# Exploring a minibinder interface on BtrW

The target is BtrW, a serine/threonine-protein kinase from Syntrophorhabdus. Its binding site is mostly helical, with acidic and polar side chains running between hydrophobic patches.

Target sequence: MKIISTTVLPAKLEHLPTFIEAVTAAATHGGVDQKRLFNIELAMEEVLTNIMHYAYEGAEGDIRVVCRSDSQQWFTIEIIDNGKAFDMTAVPTPDLTGTLSERKIGGLGIHFVKTLTDNVLYRREGNRNILEMKISLVFSAVQ

Starting minibinder: RKEILLLMREAKMLYMKSKDPFLKQAYNNVRLKLLEFAATGDPKIEQQVIDNFKWVIEQMKKELS

Co-folded model of the target and the binder:
């Protein structure tokens, strides 16, 4: 897979729009359909705000976002931080049935990302959290 | 859609500070409706998401003032 963009900025909310613009530009270049761009923006907002809030706990740190495409089947977004270990894919999916008063909804982050993307994987390598989101270029073309 | 992203971002910032379990649950219910809009593209659902985010933001600002 070919790298389309790499963005490294401090884990601060003021940089959130720059990360999202870089990823949506990379996704467009990588062949992702226009409708899926909104889904990518939503997923990025969720993941980045969690890292910016929880990963460094007030200390300074960076976020690295690497976008790759094989131009045929997959566009991938890899999000890397050096904060404390947090595997959002291990958070249980909440029960979404019932009325508003019956729903105790916590832990929506992984459900949100899984709904908006085609695959999400987490790994911890040394002191790095690595989250990988994949978008199918075949499914984008079918829309 | 840009309006939804701006509202979502503002709502998230207030959500992190909120101590009211009802408002936190309401925030998450709006996010679920946002997923429904993302799947359907329905402009009625889009407007509901916008209106509901604005309501949650207003309530959380009032809570935190």
């Amino acid at each position: 897979m070919k790298i389309i963009s790499t963005t490294v900025l401090p884990a601060k909310l003021e940089h959130l729009p720059t990360f999202i613009e870089a990823v949506t530009a990379a996704a467009t270049h990588g062949g992702v359909d226009q409708k899926r761009l909104f889904n990518i923006e939503l997923a990025m907002e969720e993941v980045l705000t969690n890292i910016m809030h929880y990963a460094y706990e007030g200390a300074e740190g960076d976020i690295r976002v690497v976008c790759r495409s094989d131009s045929q089947q997959w566009f991938t977004i890899e999000i890397i931080d050096n904060g404390k270990a947090f595997d959002m894919t291990a958070v249980p999916t909440p029960d979404l049935t019932g009325t508003l008063s019956e729903r105790k909804i916590g832990g929506l982050g992984i459900h949100f990302v899984k709904t908006l993307t085609d695959n999400v994987l987490y790994r911890r390598e040394g002191n790095r959290n690595i989250l990988e989101m994949k978008i199918s270029l075949v499914f984008s073309a079918v829309q | 859609r840009k309006e939804i992203l701006l509202l979502m971002r503002e709502a998230k910032m207030l959500y992190m500070k909120s101590k009211d379990p009802f408002l936190k649950q309401a925030y998450n219910n709006v996010r679920l409706k946002l997923l429904e809009f993302a799947a359907t593209g329905d402009p009625k659902i889009e407007q509901q998401v916008i209106d509901n985010f604005k309501w949650v933001i207003e309530q959380m600002k009032k809570e935190l003032s």

The 65-residue binder meets this site with two helices. The first crosses the target's Glu45 and Glu46, while the second covers Leu108 and Phe112. All structures and outcomes here come from a model's predictions and have not been measured. Each mutant is compared with the parent, the best design so far.

## Met8→Leu + Ala38→Tyr

Binder Met8 rests on target Glu45 and Phe112, while Ala38 grazes target Leu42 and its surroundings. How do leucine and tyrosine fare?

Result: Predicted binding is greatly reduced, and no reliable bound arrangement emerges. Tyrosine may be too bulky here, but either replacement could be responsible.

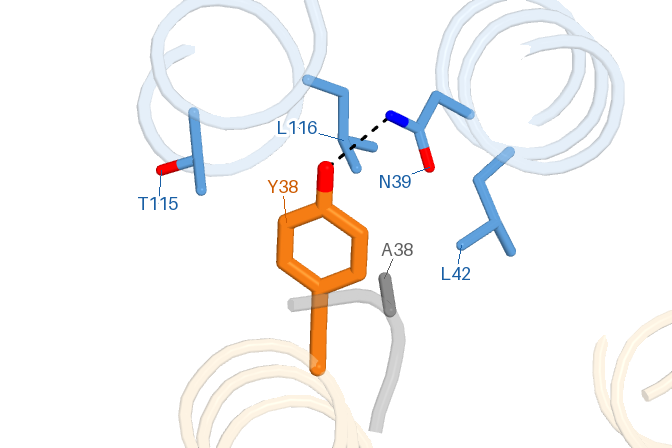
Ala38→Tyr near target Asn39, Leu42 and Leu116, with the old side chain gray, the new one orange and target residues blue. Throughout, dashed lines are the polar contacts of just the one model drawn; some don't hold up in repeat predictions, and the text doesn't count them.

## Lys2→Gln + Leu35→Met

Binder Lys2 has no lasting partner, whereas Leu35 touches target Phe112, Thr115 and Leu116. What do glutamine and methionine change?

Result: Computed binding goes down. Gln2 stays unengaged, and Met35 trades Leu116 for target His111, suggesting that leucine fits this patch better.

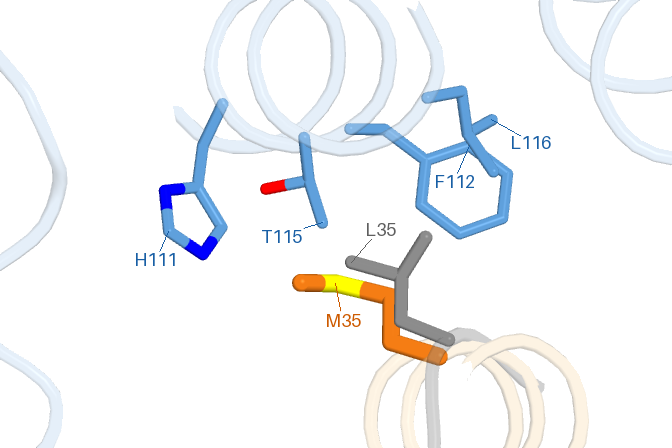
Leu35→Met beside target His111, Phe112, Thr115 and Leu116.

## Met16→Phe

On the binder's first helix, Met16 leans against target His53. Does an aromatic ring suit this spot?

Result: Predicted binding is improved, and this mutant becomes the parent. Phe16 reaches both His53 and target Tyr54, probably because its flat ring packs well among other rings.

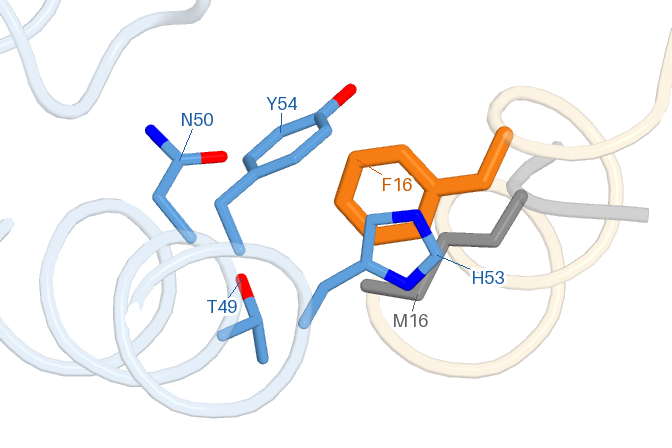
Met16→Phe beside target His53 and Tyr54.

## Met13→Trp

Binder Met13 touches target Leu13 and Thr49. What happens with the larger tryptophan?

Result: The mutant ranks lower. Trp13 keeps Leu13 but loses Thr49, perhaps because its rigid ring cannot adapt to both.

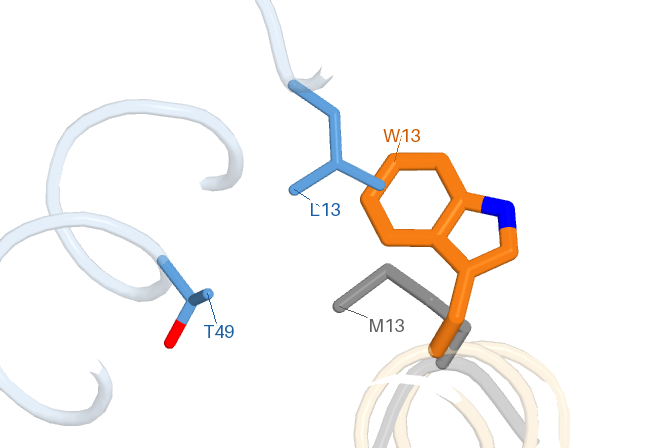
Met13→Trp with target Leu13 and Thr49.

## Leu5→Asn + Met8→Tyr

Binder Leu5 lies against target Glu41 and Leu42, and Met8 against Glu45, Glu46 and Phe112. Can more polar side chains serve here?

Result: The modelled interaction gets much weaker. Asn5 touches only target Phe38, while Tyr8 hydrogen-bonds to Glu46 but leaves Phe112. Binder Lys12 also loses hydrogen bonds, so the new bond probably fails to repay the disruption.

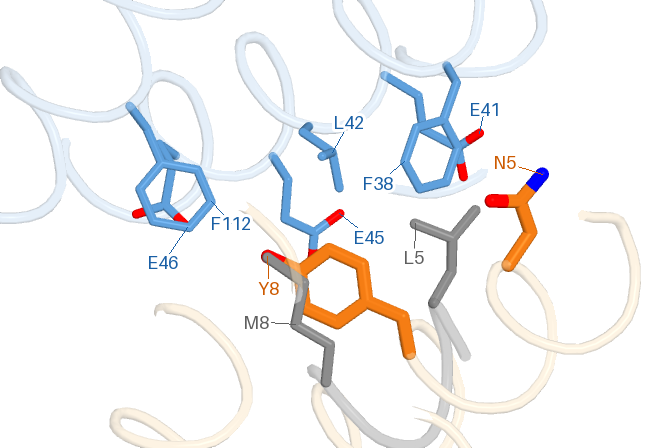
Leu5→Asn + Met8→Tyr among target Phe38, Leu42, Glu46 and Phe112.

## Met8→His + Met13→Tyr

These binder methionines span the target from Phe112 to Leu13 and Thr49. What if both become polar rings?

Result: Computed binding drops sharply. His8 merely brushes target Leu42 and Glu45, and Tyr13 retains only Leu13. Lost hydrophobic packing is a likely cause.

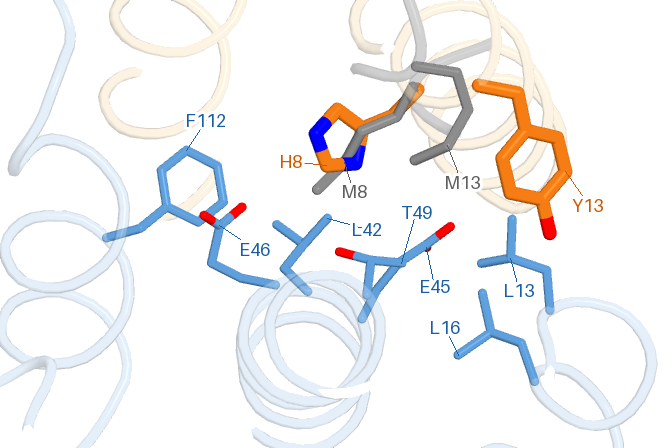
Met8→His + Met13→Tyr near target Leu13, Glu45, Thr49 and Phe112.

## Leu34→Phe

On the binder's second helix, Leu34 nestles among target Phe38, Leu42 and Phe112. Does another ring belong there?

Result: This mutant ranks far lower, with no dependable placement on the target. The space may be too tight for a ring, however hydrophobic.

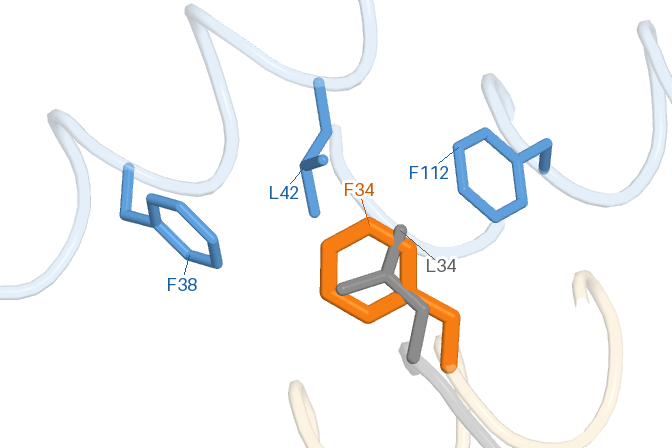
Leu34→Phe among target Phe38, Leu42 and Phe112.

## Lys12→Arg + Leu34→Tyr

Binder Lys12 forms a salt bridge with target Glu46 and hydrogen bonds with Thr49 and Asn50, while Leu34 occupies its hydrophobic niche. What follows from enlarging both?

Result: Predicted binding falls steeply, and the bound geometry is uncertain. Crowding at position 34 is plausible, as with phenylalanine, though arginine may contribute.

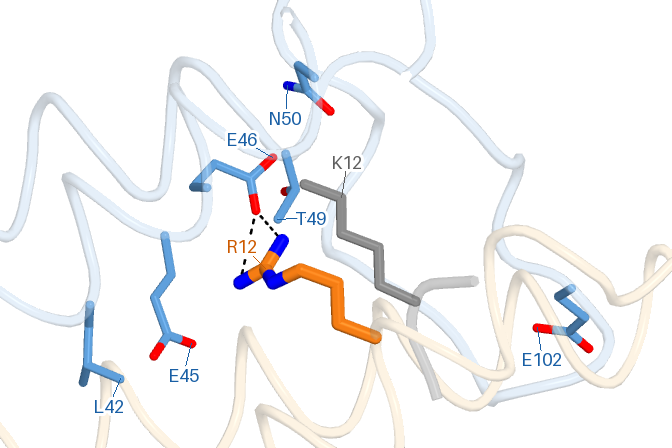
Lys12→Arg near target Glu46, Thr49 and Asn50.

## Asn28→Thr + Ala39→Gly

Binder Asn28 touches target Leu108, and Ala39 makes no consistent contact. Do these small replacements matter?

Result: The modelled interaction weakens. Thr28 still meets Leu108 and Gly39 remains unengaged, so contacts do not explain the decline. Glycine may destabilize the helix.

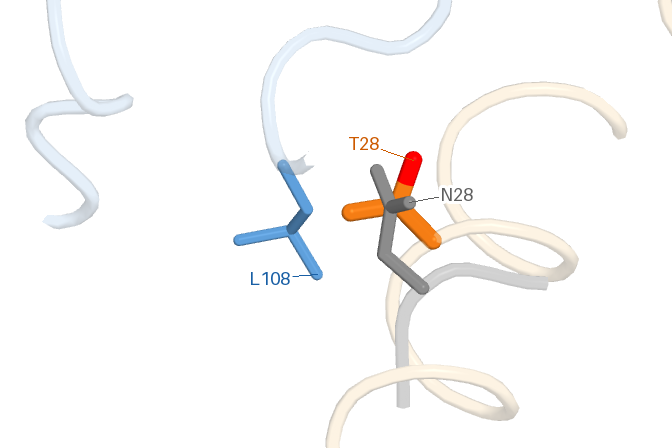
Asn28→Thr beside target Leu108.

## Asn28→Tyr + Ala39→Met

Of this binder pair, only Asn28 reaches the target, at Leu108. What about larger side chains?

Result: Computed binding goes down markedly. Tyr28 adds target Leu100, Lys104 and Ile105, and Met39 reaches Thr115, but binder Leu34 loses target Phe38. The extra bulk may shift the helix out of a better fit.

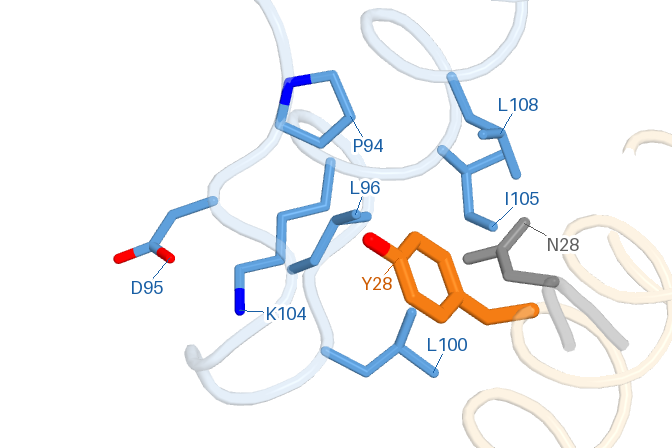
Asn28→Tyr with target Leu100, Lys104, Ile105 and Leu108.

## Lys12→Met + Leu35→Ile

Binder Lys12 bonds to target Glu46, Thr49 and Asn50, while Leu35 covers the Leu116 patch. What happens when one loses its charge and the other changes shape?

Result: Predicted binding is heavily reduced. Met12 touches target Leu16 and Thr49 without any of lysine's polar bonds, probably a major cost. Ile35 also exchanges Leu116 for His111.

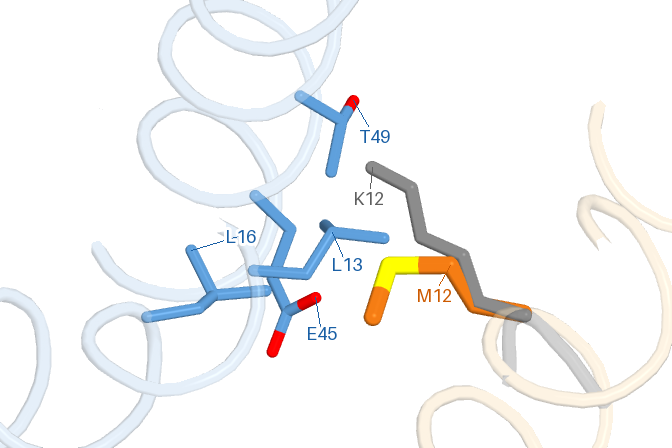
Lys12→Met near target Leu16 and Thr49, with the old binder overlaid on the new pose.

## Arg1→Lys + Phe22→Glu

At the binder's tip, Arg1 touches target Phe38, while Phe22 on the second helix has no regular partner. How do lysine and glutamate compare?

Result: The mutant ranks higher and becomes the parent. Lys1 keeps Phe38, Glu22 stays unengaged, and binder Asn28 gains target Ile105. Removing an unused hydrophobic ring may help, but neither replacement is tested alone.

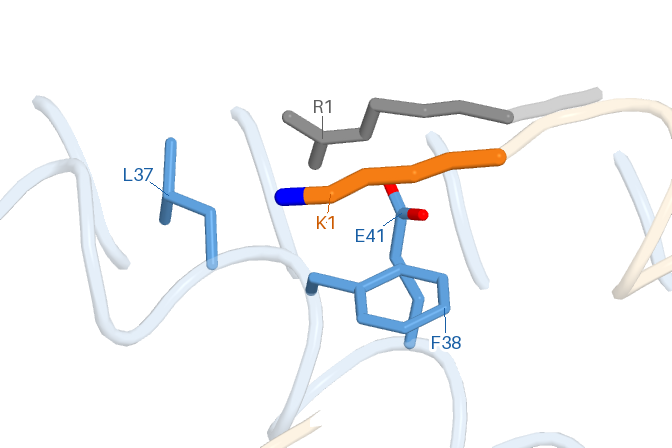
Arg1→Lys near target Leu37, Phe38 and Glu41.

## Leu5→Lys + Lys12→Arg

Binder Leu5 contacts target Glu41 and Leu42, and Lys12 pairs with Glu46. Does this acidic stretch favor an added lysine and an arginine?

Result: The modelled interaction gets weaker, although Lys5 forms a salt bridge with Glu41 and Arg12 keeps most of lysine's bonds. Lost packing may outweigh this: position 5 leaves Leu42, and binder Met8 leaves target Phe112.

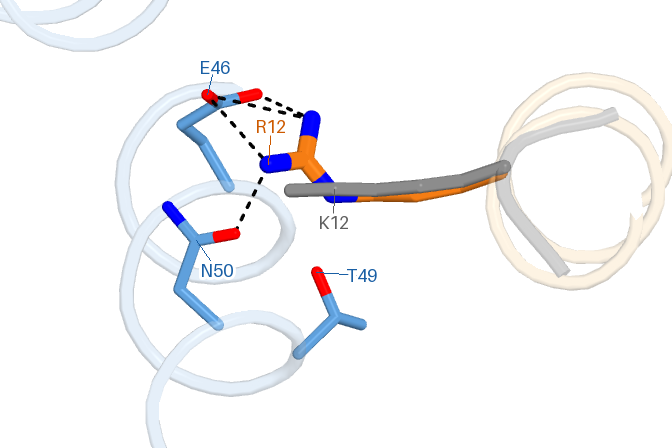
Lys12→Arg alongside target Glu46, Thr49 and Asn50.

## Arg31→Met

Binder Arg31 forms a salt bridge with target Glu46 and lies against Leu108 and Phe112. What does an uncharged side chain do here?

Result: Computed binding goes up, giving a new parent. Met31 retains only Phe112. With binder Lys12 already pairing with Glu46, a second charge beside this hydrophobic patch may cost more to bury than it returns.

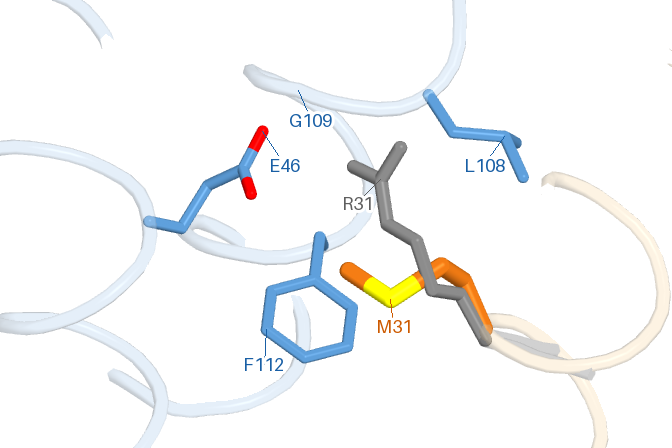
Arg31→Met near target Glu46, Leu108 and Phe112.

## Tyr15→Leu

Binder Tyr15 skims the target loop at Lys104, Ile105 and Gly106. Is its ring needed?

Result: Predicted binding is essentially unchanged, and the parent stays. Leu15 has no persistent contact, suggesting that this light touch contributes little.

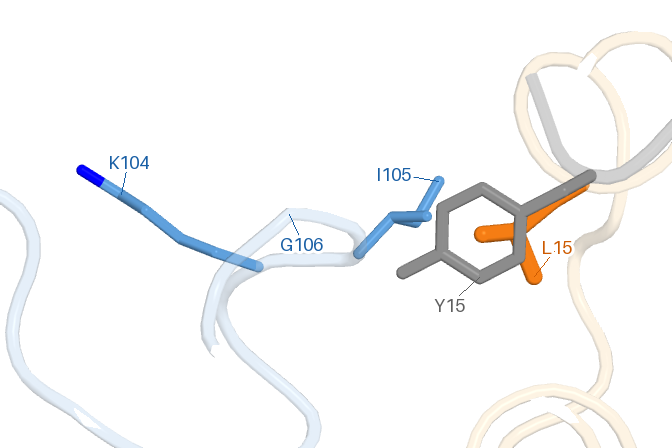
Tyr15→Leu beside target Lys104, Ile105 and Gly106.

## Ala38→Ser

Binder Ala38 sits just within reach of target Asn39, Leu42 and Leu116. Does a hydroxyl make a difference?

Result: The mutant ranks about level, so alanine is kept. Ser38 also makes only glancing contact, apparently too little to matter.

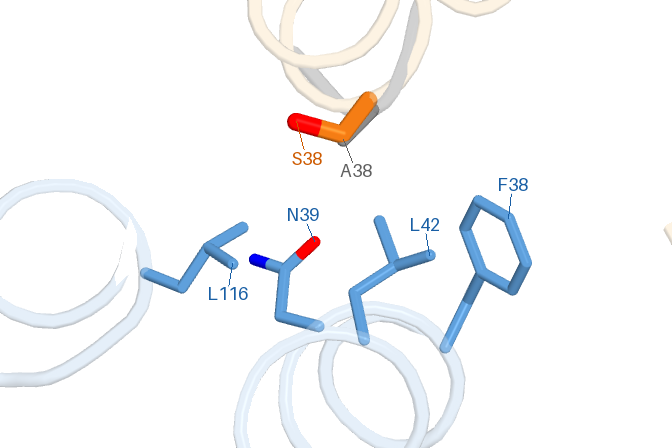
Ala38→Ser near target Phe38, Asn39, Leu42 and Leu116.

## Met8→Phe + Met13→Gln

Binder Met8 meets target Glu45, Glu46 and Phe112, and Met13 meets Leu13 and Thr49. How do a nonpolar ring and an amide fare?

Result: Computed binding holds roughly steady, and the parent remains. Gln13 keeps only Leu13. Phe8 preserves the Phe112 contact that tyrosine and histidine lose, which may explain why it is tolerated.

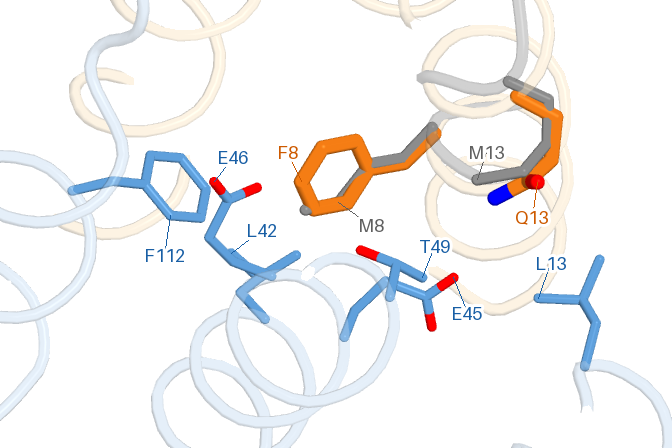
Met8→Phe + Met13→Gln among target Leu13, Leu42, Glu45 and Phe112.

## What BtrW wants from a binder

The best design carries Arg1→Lys + Met16→Phe + Phe22→Glu + Arg31→Met and ranks far above the start.

Final sequence: KKEILLLMREAKMLYFKSKDPELKQAYNNVMLKLLEFAATGDPKIEQQVIDNFKWVIEQMKKELS

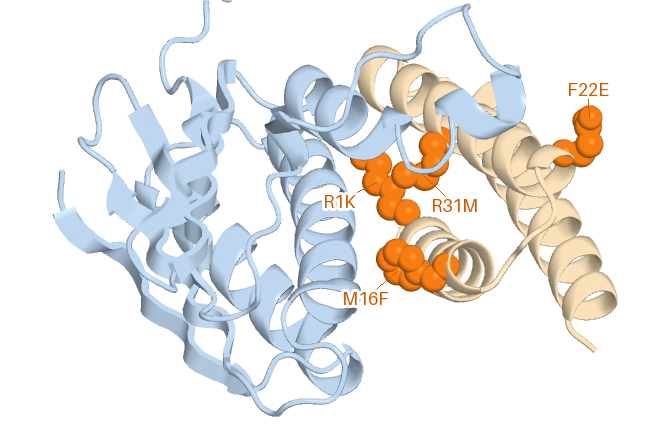
The final complex, with the target pale blue, the binder pale orange and side chains that differ from the start as orange spheres.

The predictions favor a small polar center surrounded by well-fitted hydrophobic side chains. Binder Arg9 pairs with target Glu45, and Lys12 with Glu46 and Asn50. Around them, the first helix does well with Leu5 against target Leu42, a nonpolar residue at position 8 reaching Phe112, flexible Met13 against Leu13 and Thr49, and aromatic Phe16 against His53 and Tyr54.

On the second helix, the favored surface is hydrophobic: binder Met31, Leu32, Leu34, Leu35 and Phe37 cover target Phe38, Leu42, Leu108, Phe112 and Leu116.

The predictions argue against a ring at binder position 34, tryptophan at 13 and arginine at 31. Paired replacements also caution, less conclusively, against polar side chains at 5 and 8, replacing Lys12 or Leu35, and added bulk at 28, 38 or 39. Avoid buying a new salt bridge or contact at the expense of existing packing.